# Building a nanobody interface on an NlpC/P60 domain, one swap at a time

The target is an NlpC/P60 domain-containing protein from an unclassified gammaproteobacterium.

Target sequence: MRMRDSAGLAGILTTLLLAAGCADTPARDPRGHGASVPEPALRAPIADLALAMVGVPYRYGGSDPDEGFDCSGLVYYTYTSNGYAVPRTSRAQFAVARPIPLAEAAAGDLVFFKDEAKLSHVGIYLGDGRFVHAPSSGGTVRVAKLDAPYYQEHLVAVGRLLP

Starting nanobody, numbered sequentially along the chain: QVQLQESGGGLVQAGGSLRLSCAASGTTSGYIYTGWYRQAPGKQREWVAGIFSTGRILYADFVKGRFTISRDNAKNTVFLQMNSLKPEDTAVYYCNRISRSPGSGDPPWGKGTQVTVSS

This is the structural model for those sequences.
Amino acid sequence: MRMRDSAGLAGILTTLLLAAGCADTPARDPRGHGASVPEPALRAPIADLALAMVGVPYRYGGSDPDEGFDCSGLVYYTYTSNGYAVPRTSRAQFAVARPIPLAEAAAGDLVFFKDEAKLSHVGIYLGDGRFVHAPSSGGTVRVAKLDAPYYQEHLVAVGRLLP
Amino acid sequence: QVQLQESGGGLVQAGGSLRLSCAASGTTSGYIYTGWYRQAPGKQREWVAGIFSTGRILYADFVKGRFTISRDNAKNTVFLQMNSLKPEDTAVYYCNRISRSPGSGDPPWGKGTQVTVSS
Repeated sequence: MRMRDSAGLAGILTTLLLAAGCADTPARDPRGHGASVPEPALRAPIADLALAMVGVPYRYGGSDPDEGFDCSGLVYYTYTSNGYAVPRTSRAQFAVARPIPLAEAAAGDLVFFKDEAKLSHVGIYLGDGRFVHAPSSGGTVRVAKLDAPYYQEHLVAVGRLLP
Repeated sequence: QVQLQESGGGLVQAGGSLRLSCAASGTTSGYIYTGWYRQAPGKQREWVAGIFSTGRILYADFVKGRFTISRDNAKNTVFLQMNSLKPEDTAVYYCNRISRSPGSGDPPWGKGTQVTVSS
């Protein structure tokens, strides 16, 4: 453990990440997204950490700022760094999240998107129709707006992790 | 609205120290985070360290206690003290500042300051 263990059985499955590719689309705020929510004390550090990661490169399978992030890796990092256990993949994150109406969304909640009929992407809501995500190879973590046509058409749900 | 200027880079021997500065001018209210990043030739930009307006500090694992971030609010400046420098720390170092209401798209970057660590 403390030693260099070359047990890097590298490559054996740890990189078995499902495609989390996401479209990078110009943003436009939807109206009426959640008012500032009192429970921010529990989720605001998550949203703030997500904002702090803006500019970190995308990396398929990545889950920390040193290596870069994919979309669900950003969620994983921000939540686990604030002491919460969450699943690694966007599909598993969607499965455990409690769905909530967009009008009730608060900073730190998750926004899930589909491509075709398939869940394909996740971001972290900031409030006021904005979210942070790691969009795709070649890009960086950045802010986007839910009212952009692509995101409006592809939004599946807003989900809340945590009680 | 915020303009960032990095400074303090230069050539230094391995094991040496440098102190980088990220000075902000223009409208600076409402920011929540200032971060340091670096980019070596042919590599992606990587995150190094950052400080929240609340004072919370984060470091990349490769820093390993060698770098210290701090700030001077009166001068609207964030510093990165880099000790025990290694040749692998050679890169252009950038700072970035995130507001509470950032725009979409690419984050604003400073012009960067070159750090070169010779063996």

The structures here, and every gain or loss in binding, come from a computational model's predictions; nobody has observed them in an experiment.

## Thr54Asp

The first mutant changes Thr54, in the nanobody's CDR2 loop, to aspartate. Threonine is small, polar and uncharged, and in the starting model it makes no steady contact with the target. The swap keeps the side chain small but gives it a negative charge.

The result is a predicted gain, plain rather than large, so Asp54 is carried forward in the current lead. The new side chain makes no steady target contact either. The contacts therefore don't explain the improvement, and the cause is best left open.

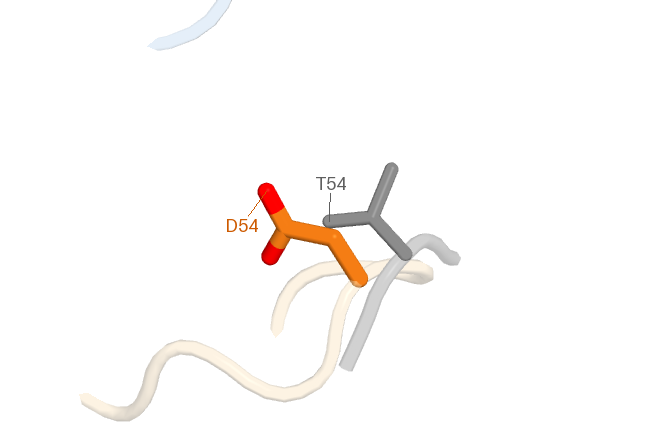
Close-up of Thr54Asp, with the old side chain in gray and the new one in orange; no target residue (these are shown in blue) is close enough to be drawn. Each close-up shows one of several predicted models, with close polar atoms joined by dashes; the description keeps to bonds found in a majority of the models.

## Pro102Leu

Pro102 sits in CDR3, the loop that reaches toward both a helix and a strand of the target. It packs against target Leu51 and Val143. This swap replaces its compact ring with leucine's longer, flexible, equally greasy side chain.

The model returns a large predicted gain, and Leu102 joins the current lead. Leucine keeps both old contacts and adds target Val54, while its backbone now hydrogen-bonds to target Arg130. Nearby, binder Arg100 also gains a backbone hydrogen bond to Arg130, and binder Tyr37 packs on target Val56. One contact disappears, a hydrogen bond from binder Asp106 to target Thr140. The likely reason for the gain is that a larger hydrophobic side chain covers more of a hydrophobic patch.

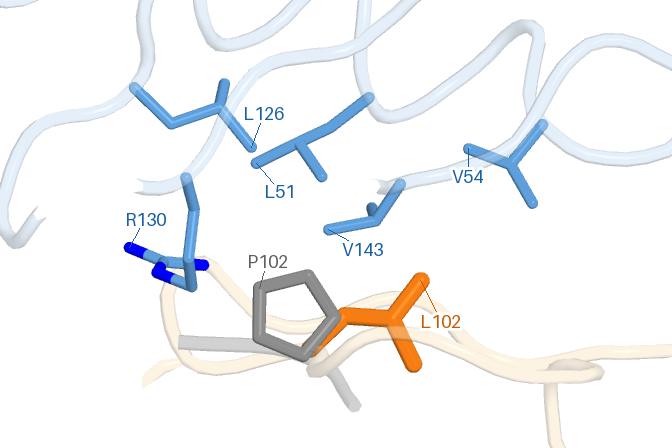
Close-up of Pro102Leu beside target residues Leu51, Val54, Arg130 and Val143.

## Ser101Tyr

Next door in CDR3, Ser101 only grazes target Arg130. The swap to tyrosine puts a large aromatic side chain where there was a very small polar one.

The prediction is essentially no change, so the current lead keeps Ser101. Tyr101 does no more than brush Arg130 itself. Extra size seems to bring little when it finds no new partner on the target.

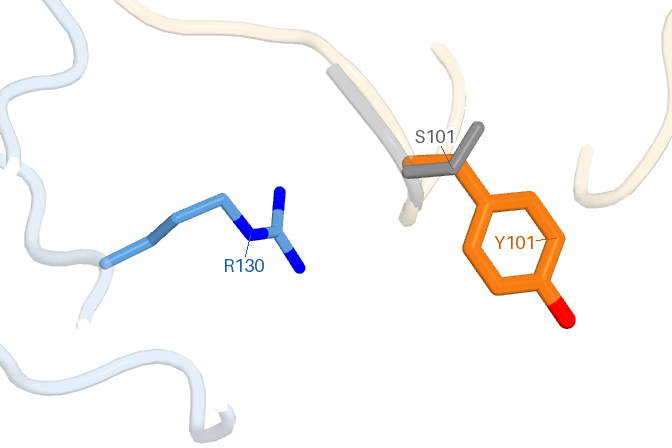
Close-up of Ser101Tyr beside target Arg130.

## Arg100Tyr

In the current lead, Arg100 of CDR3 does two jobs: its positive side chain forms a salt bridge with target Asp48, and its backbone hydrogen-bonds to target Arg130. Tyrosine is also large, but it carries no charge.

This mutant suffers a large predicted loss and is set aside. The backbone bond to Arg130 survives, and Tyr100 packs on target Leu51, but the salt bridge is gone. Binder Leu102 also loses its own packing on Leu51, and Tyr37 its contact with Val56. The likely reason is the missing positive charge opposite Asp48, which the new packing doesn't appear to repay.

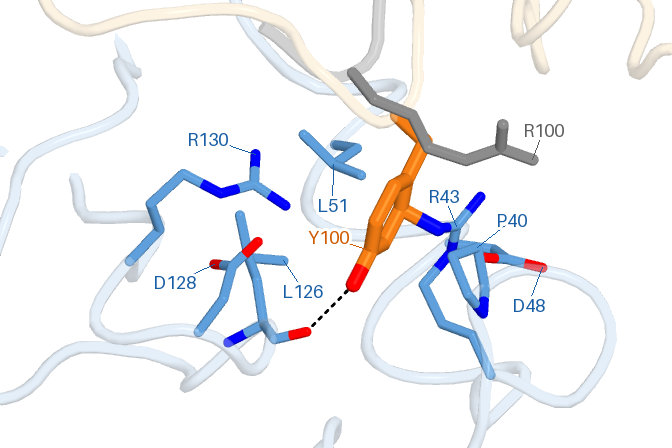
Close-up of Arg100Tyr, with Asp48, Leu51 and Arg130 among the target residues drawn.

## Arg100Leu

The same arginine, with the same salt bridge to target Asp48 and backbone bond to target Arg130, is now swapped for leucine. This side chain is hydrophobic, uncharged and shorter than arginine.

Again there is a large predicted loss, and Arg100 stays in the current lead. The model doesn't settle on a trustworthy placement for this mutant, so its new contacts can't be read. Like tyrosine, leucine can't supply the positive charge that Asp48 would attract, which is a reasonable inference for both results.

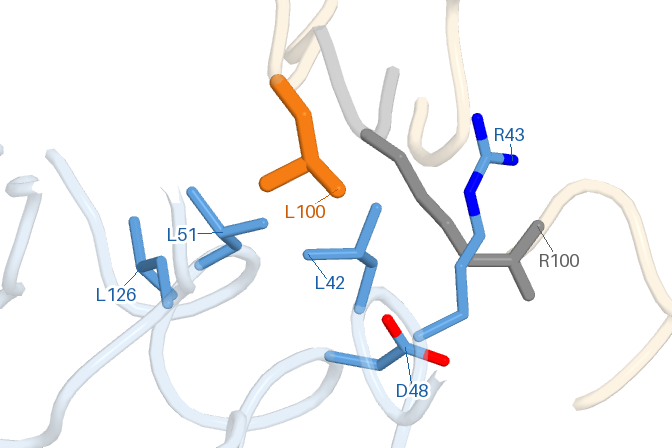
Close-up of Arg100Leu, with Asp48 and Leu51 among the target residues drawn.

## Phe52Lys

Phe52, in CDR2, lays its aromatic side chain against target Leu49 and Ala52, both on a helix. Lysine replaces that greasy ring with a flexible chain ending in a positive charge.

The model predicts a large loss, and the current lead is unchanged. No dependable arrangement emerges for this mutant, so there are no new contacts to interpret. A charged group is probably a poor substitute for a hydrophobic ring against leucine and alanine.

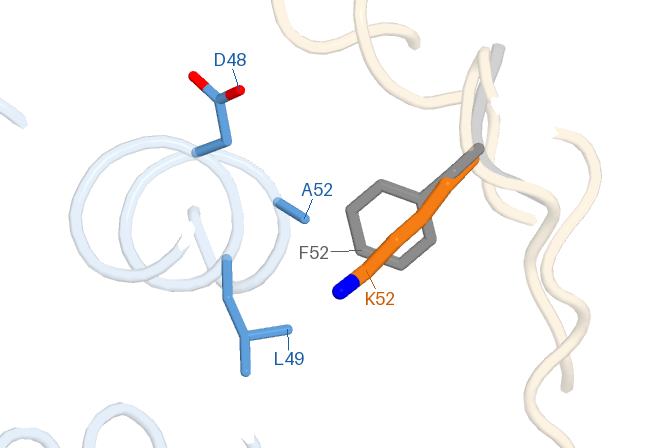
Close-up of Phe52Lys, with the mutant laid onto the earlier design's pose, beside target Asp48, Leu49 and Ala52.

## Leu102Val

This mutant returns to position 102 in CDR3, where Leu102 packs on target Leu51, Val54 and Val143 and hydrogen-bonds through its backbone to target Arg130. Valine is also hydrophobic, but shorter.

The outcome is a plain predicted loss, and Leu102 remains. Val102 keeps the backbone bond to Arg130 but no longer packs on any of the three hydrophobic residues. Binder Ser104 picks up a contact with Val143, which doesn't seem to make up the difference. The simplest inference is that valine is too small to fill the space leucine occupies.

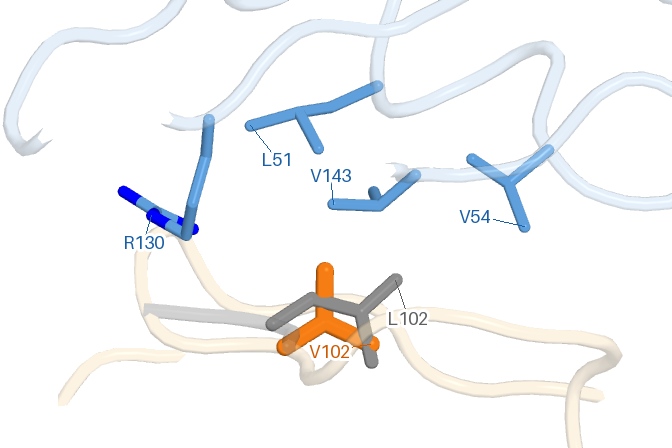
Close-up of Leu102Val beside target residues Leu51, Val54, Arg130 and Val143.

## Asp106Trp

Asp106 lies toward the end of CDR3. It forms a salt bridge with target Arg142 in the starting design, but in the current lead it makes only light contact there. The swap brings in tryptophan, the bulkiest side chain, and removes the negative charge.

A large predicted loss follows, and Asp106 is kept. Trp106 packs on target Thr140, and binder Asp61 gains a contact with target Asp66, but Tyr37 loses its packing on both Gly55 and Val56 of the target. One plausible reason is that so large a side chain fits poorly here and disturbs neighboring contacts.

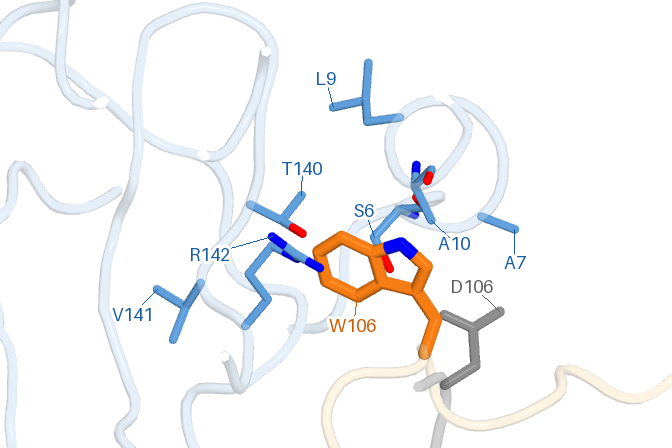
Close-up of Asp106Trp, with Thr140 and Arg142 among the target residues drawn.

## Tyr33Ile

Tyr33, in CDR1, packs on target Ala52. Isoleucine is hydrophobic too, but it has neither the aromatic ring nor the hydroxyl group.

The model predicts a large loss, so Tyr33 stays. Ile33 still packs on Ala52, and binder Ser104 gains a contact with target Val143. Against that, Tyr37 loses Val56 and Leu102 loses Leu51. Greasiness alone may not replace what tyrosine offers, though the contact at position 33 itself looks preserved.

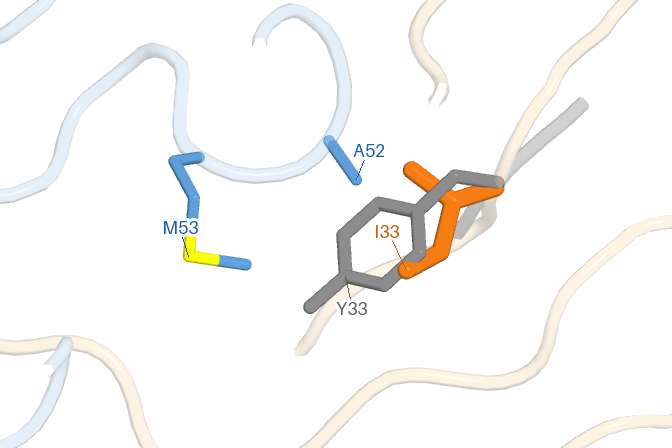
Close-up of Tyr33Ile beside target Ala52 and Met53.

## Phe52Tyr

Back in CDR2, Phe52 packs on target Leu49 and Ala52. Tyrosine is the closest aromatic relative of phenylalanine, differing by one added hydroxyl group.

Small as the swap is, it brings a large predicted loss, and the current lead keeps Phe52. Tyr52 holds on to both of its target contacts; the only listed casualty is Tyr37's packing on target Val56. The extra polar group may be unwelcome in a hydrophobic setting, but the contacts alone don't account for so large an effect.

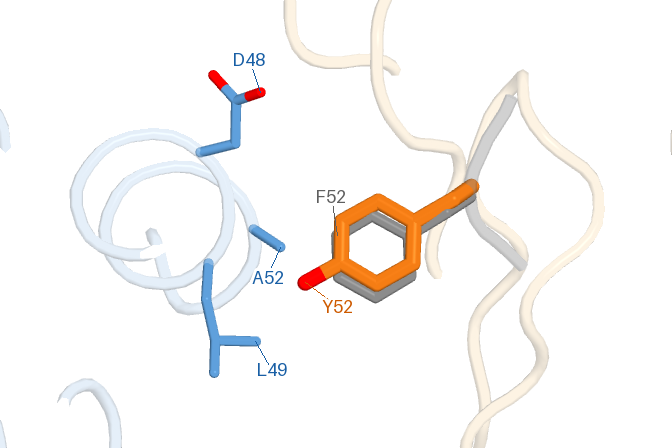
Close-up of Phe52Tyr beside target Asp48, Leu49 and Ala52.

## Phe52Val

Valine now takes the place of Phe52, whose ring packs on target Leu49 and Ala52. The swap stays hydrophobic but gives up the ring and much of the size.

This too is a large predicted loss, and it isn't carried forward. Val52 makes no steady contact with the target, and Tyr37 loses its packing on target Gly55 and Val56. The likely reason is size, since valine is too short to replace the ring's contacts.

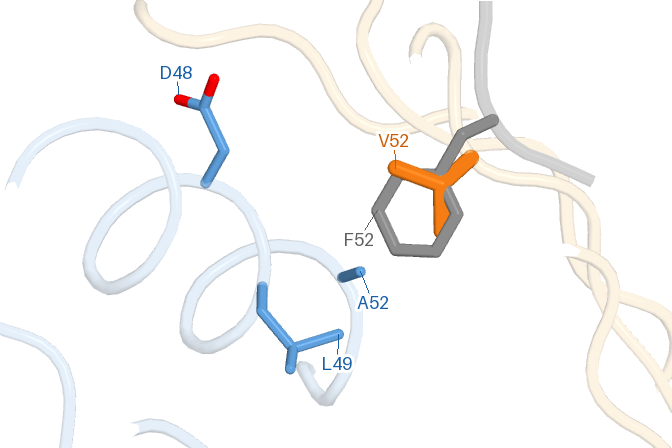
Close-up of Phe52Val beside target Asp48, Leu49 and Ala52.

## Asn96Phe

Asn96 stands at the start of CDR3 and lightly touches target Val54. Phenylalanine exchanges a modest polar side chain for a large hydrophobic ring.

The mutant shows a large predicted loss, leaving Asn96 in place. The model gives no reliable pose, so it can't show where the ring would go. The added bulk may be hard to accommodate, but that remains a tentative reading.

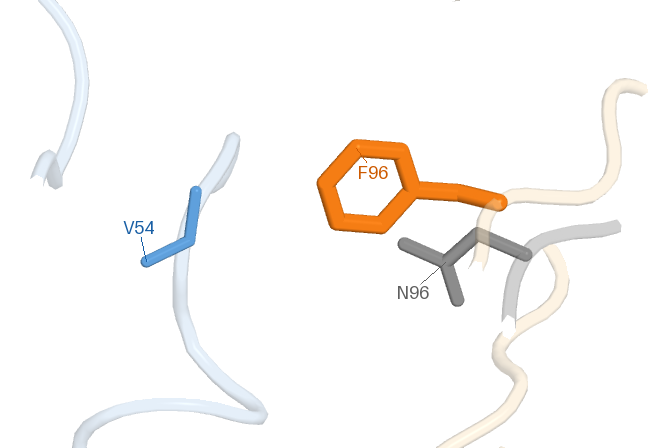
Close-up of Asn96Phe beside target Val54.

## Tyr33His

At Tyr33 in CDR1, which packs on target Ala52, histidine keeps an aromatic ring but makes it smaller and more polar.

There is a large predicted loss, and Tyr33 is retained. His33 still packs on Ala52, while Tyr37 loses its contact with target Val56. An aromatic ring by itself doesn't seem to be enough; tyrosine's larger ring and hydroxyl may matter together.

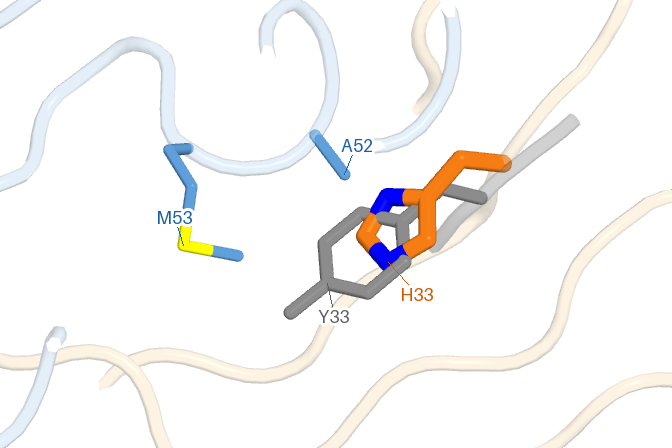
Close-up of Tyr33His beside target Ala52 and Met53.

## Ile32Trp

Ile32, also in CDR1, packs on target Asp48 and Leu51. Tryptophan is much larger and aromatic, whereas isoleucine is compact and branched.

The prediction is a large loss, and the current lead keeps Ile32. Trp32 still packs on Asp48 but gives up Leu51, and Tyr37 again loses Val56. Tryptophan is probably too bulky for a place that suits a medium-sized hydrophobic side chain.

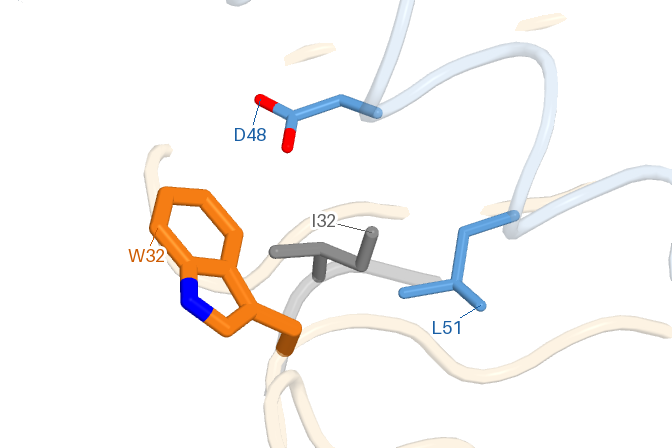
Close-up of Ile32Trp beside target Asp48 and Leu51.

## Tyr33Leu

Leucine is the next replacement for Tyr33, the CDR1 residue resting on target Ala52. It offers a flexible hydrophobic side chain with no ring and no hydroxyl.

The mutant takes a large predicted loss and is dropped. Leu33 keeps the Ala52 contact, and Tyr37 loses target Val56. As with isoleucine, a greasy side chain doesn't appear to stand in for tyrosine, although the surviving contact leaves much of the loss unexplained.

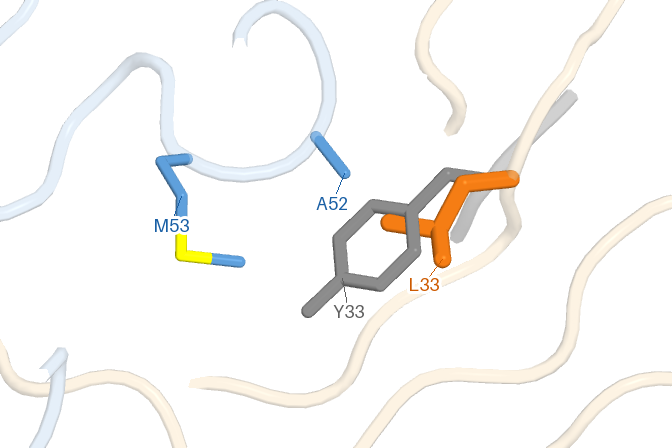
Close-up of Tyr33Leu beside target Ala52 and Met53.

## Gly103Asp

Gly103, in CDR3, has no side chain beyond a hydrogen and just skims target Val143. Aspartate adds a short side chain with a negative charge.

The model gives a plain predicted gain, and Asp103 enters the lead. It forms a salt bridge with target Lys145. Opposite charges attract, so this new pairing is the likely reason.

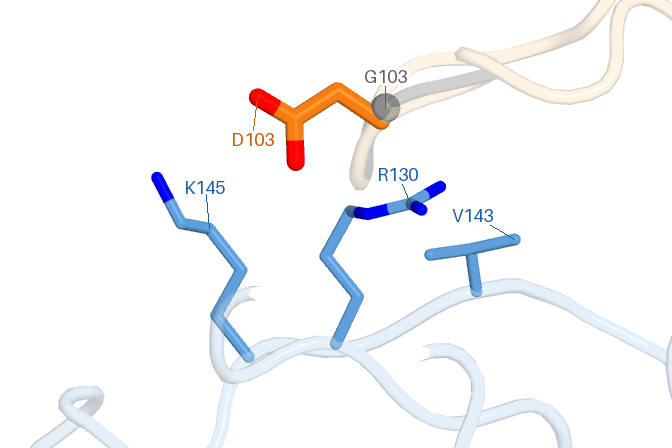
Close-up of Gly103Asp beside target Arg130, Val143 and Lys145.

## The final design

The last lead is the overall best. It carries Thr54Asp, Pro102Leu and Gly103Asp, and together they give a large predicted gain over the starting nanobody.

Final nanobody sequence: QVQLQESGGGLVQAGGSLRLSCAASGTTSGYIYTGWYRQAPGKQREWVAGIFSDGRILYADFVKGRFTISRDNAKNTVFLQMNSLKPEDTAVYYCNRISRSLDSGDPPWGKGTQVTVSS

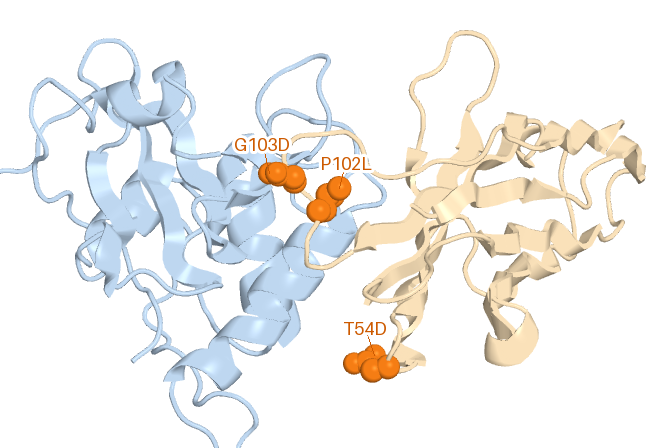
The whole final complex, with the target in pale blue, the binder in pale orange and the swapped side chains as orange spheres.

## What this target wants from a binder

The predictions favor a hydrophobic core ringed by well-placed charges. At position 102, leucine outperforms both proline and valine, which points to a greasy side chain long enough to reach target Leu51, Val54 and Val143. Position 52 favors phenylalanine: lysine, tyrosine and valine all fare much worse, so charge, an added hydroxyl and lost size are each best avoided. Position 32 favors isoleucine over bulky tryptophan.

Position 33 favors tyrosine over isoleucine, leucine and histidine, though the contacts don't fully say why. Among the charges, Arg100 suits target Asp48, and Asp103 suits target Lys145. Asp54 is favored without a visible partner. The predictions also advise against large aromatics at 96 and 106, while position 101 seems indifferent to one.

Tyr37, Gln44, Trp47 and Ile98 also touch the target in the final model, but no swap tests them, so their importance remains an open question.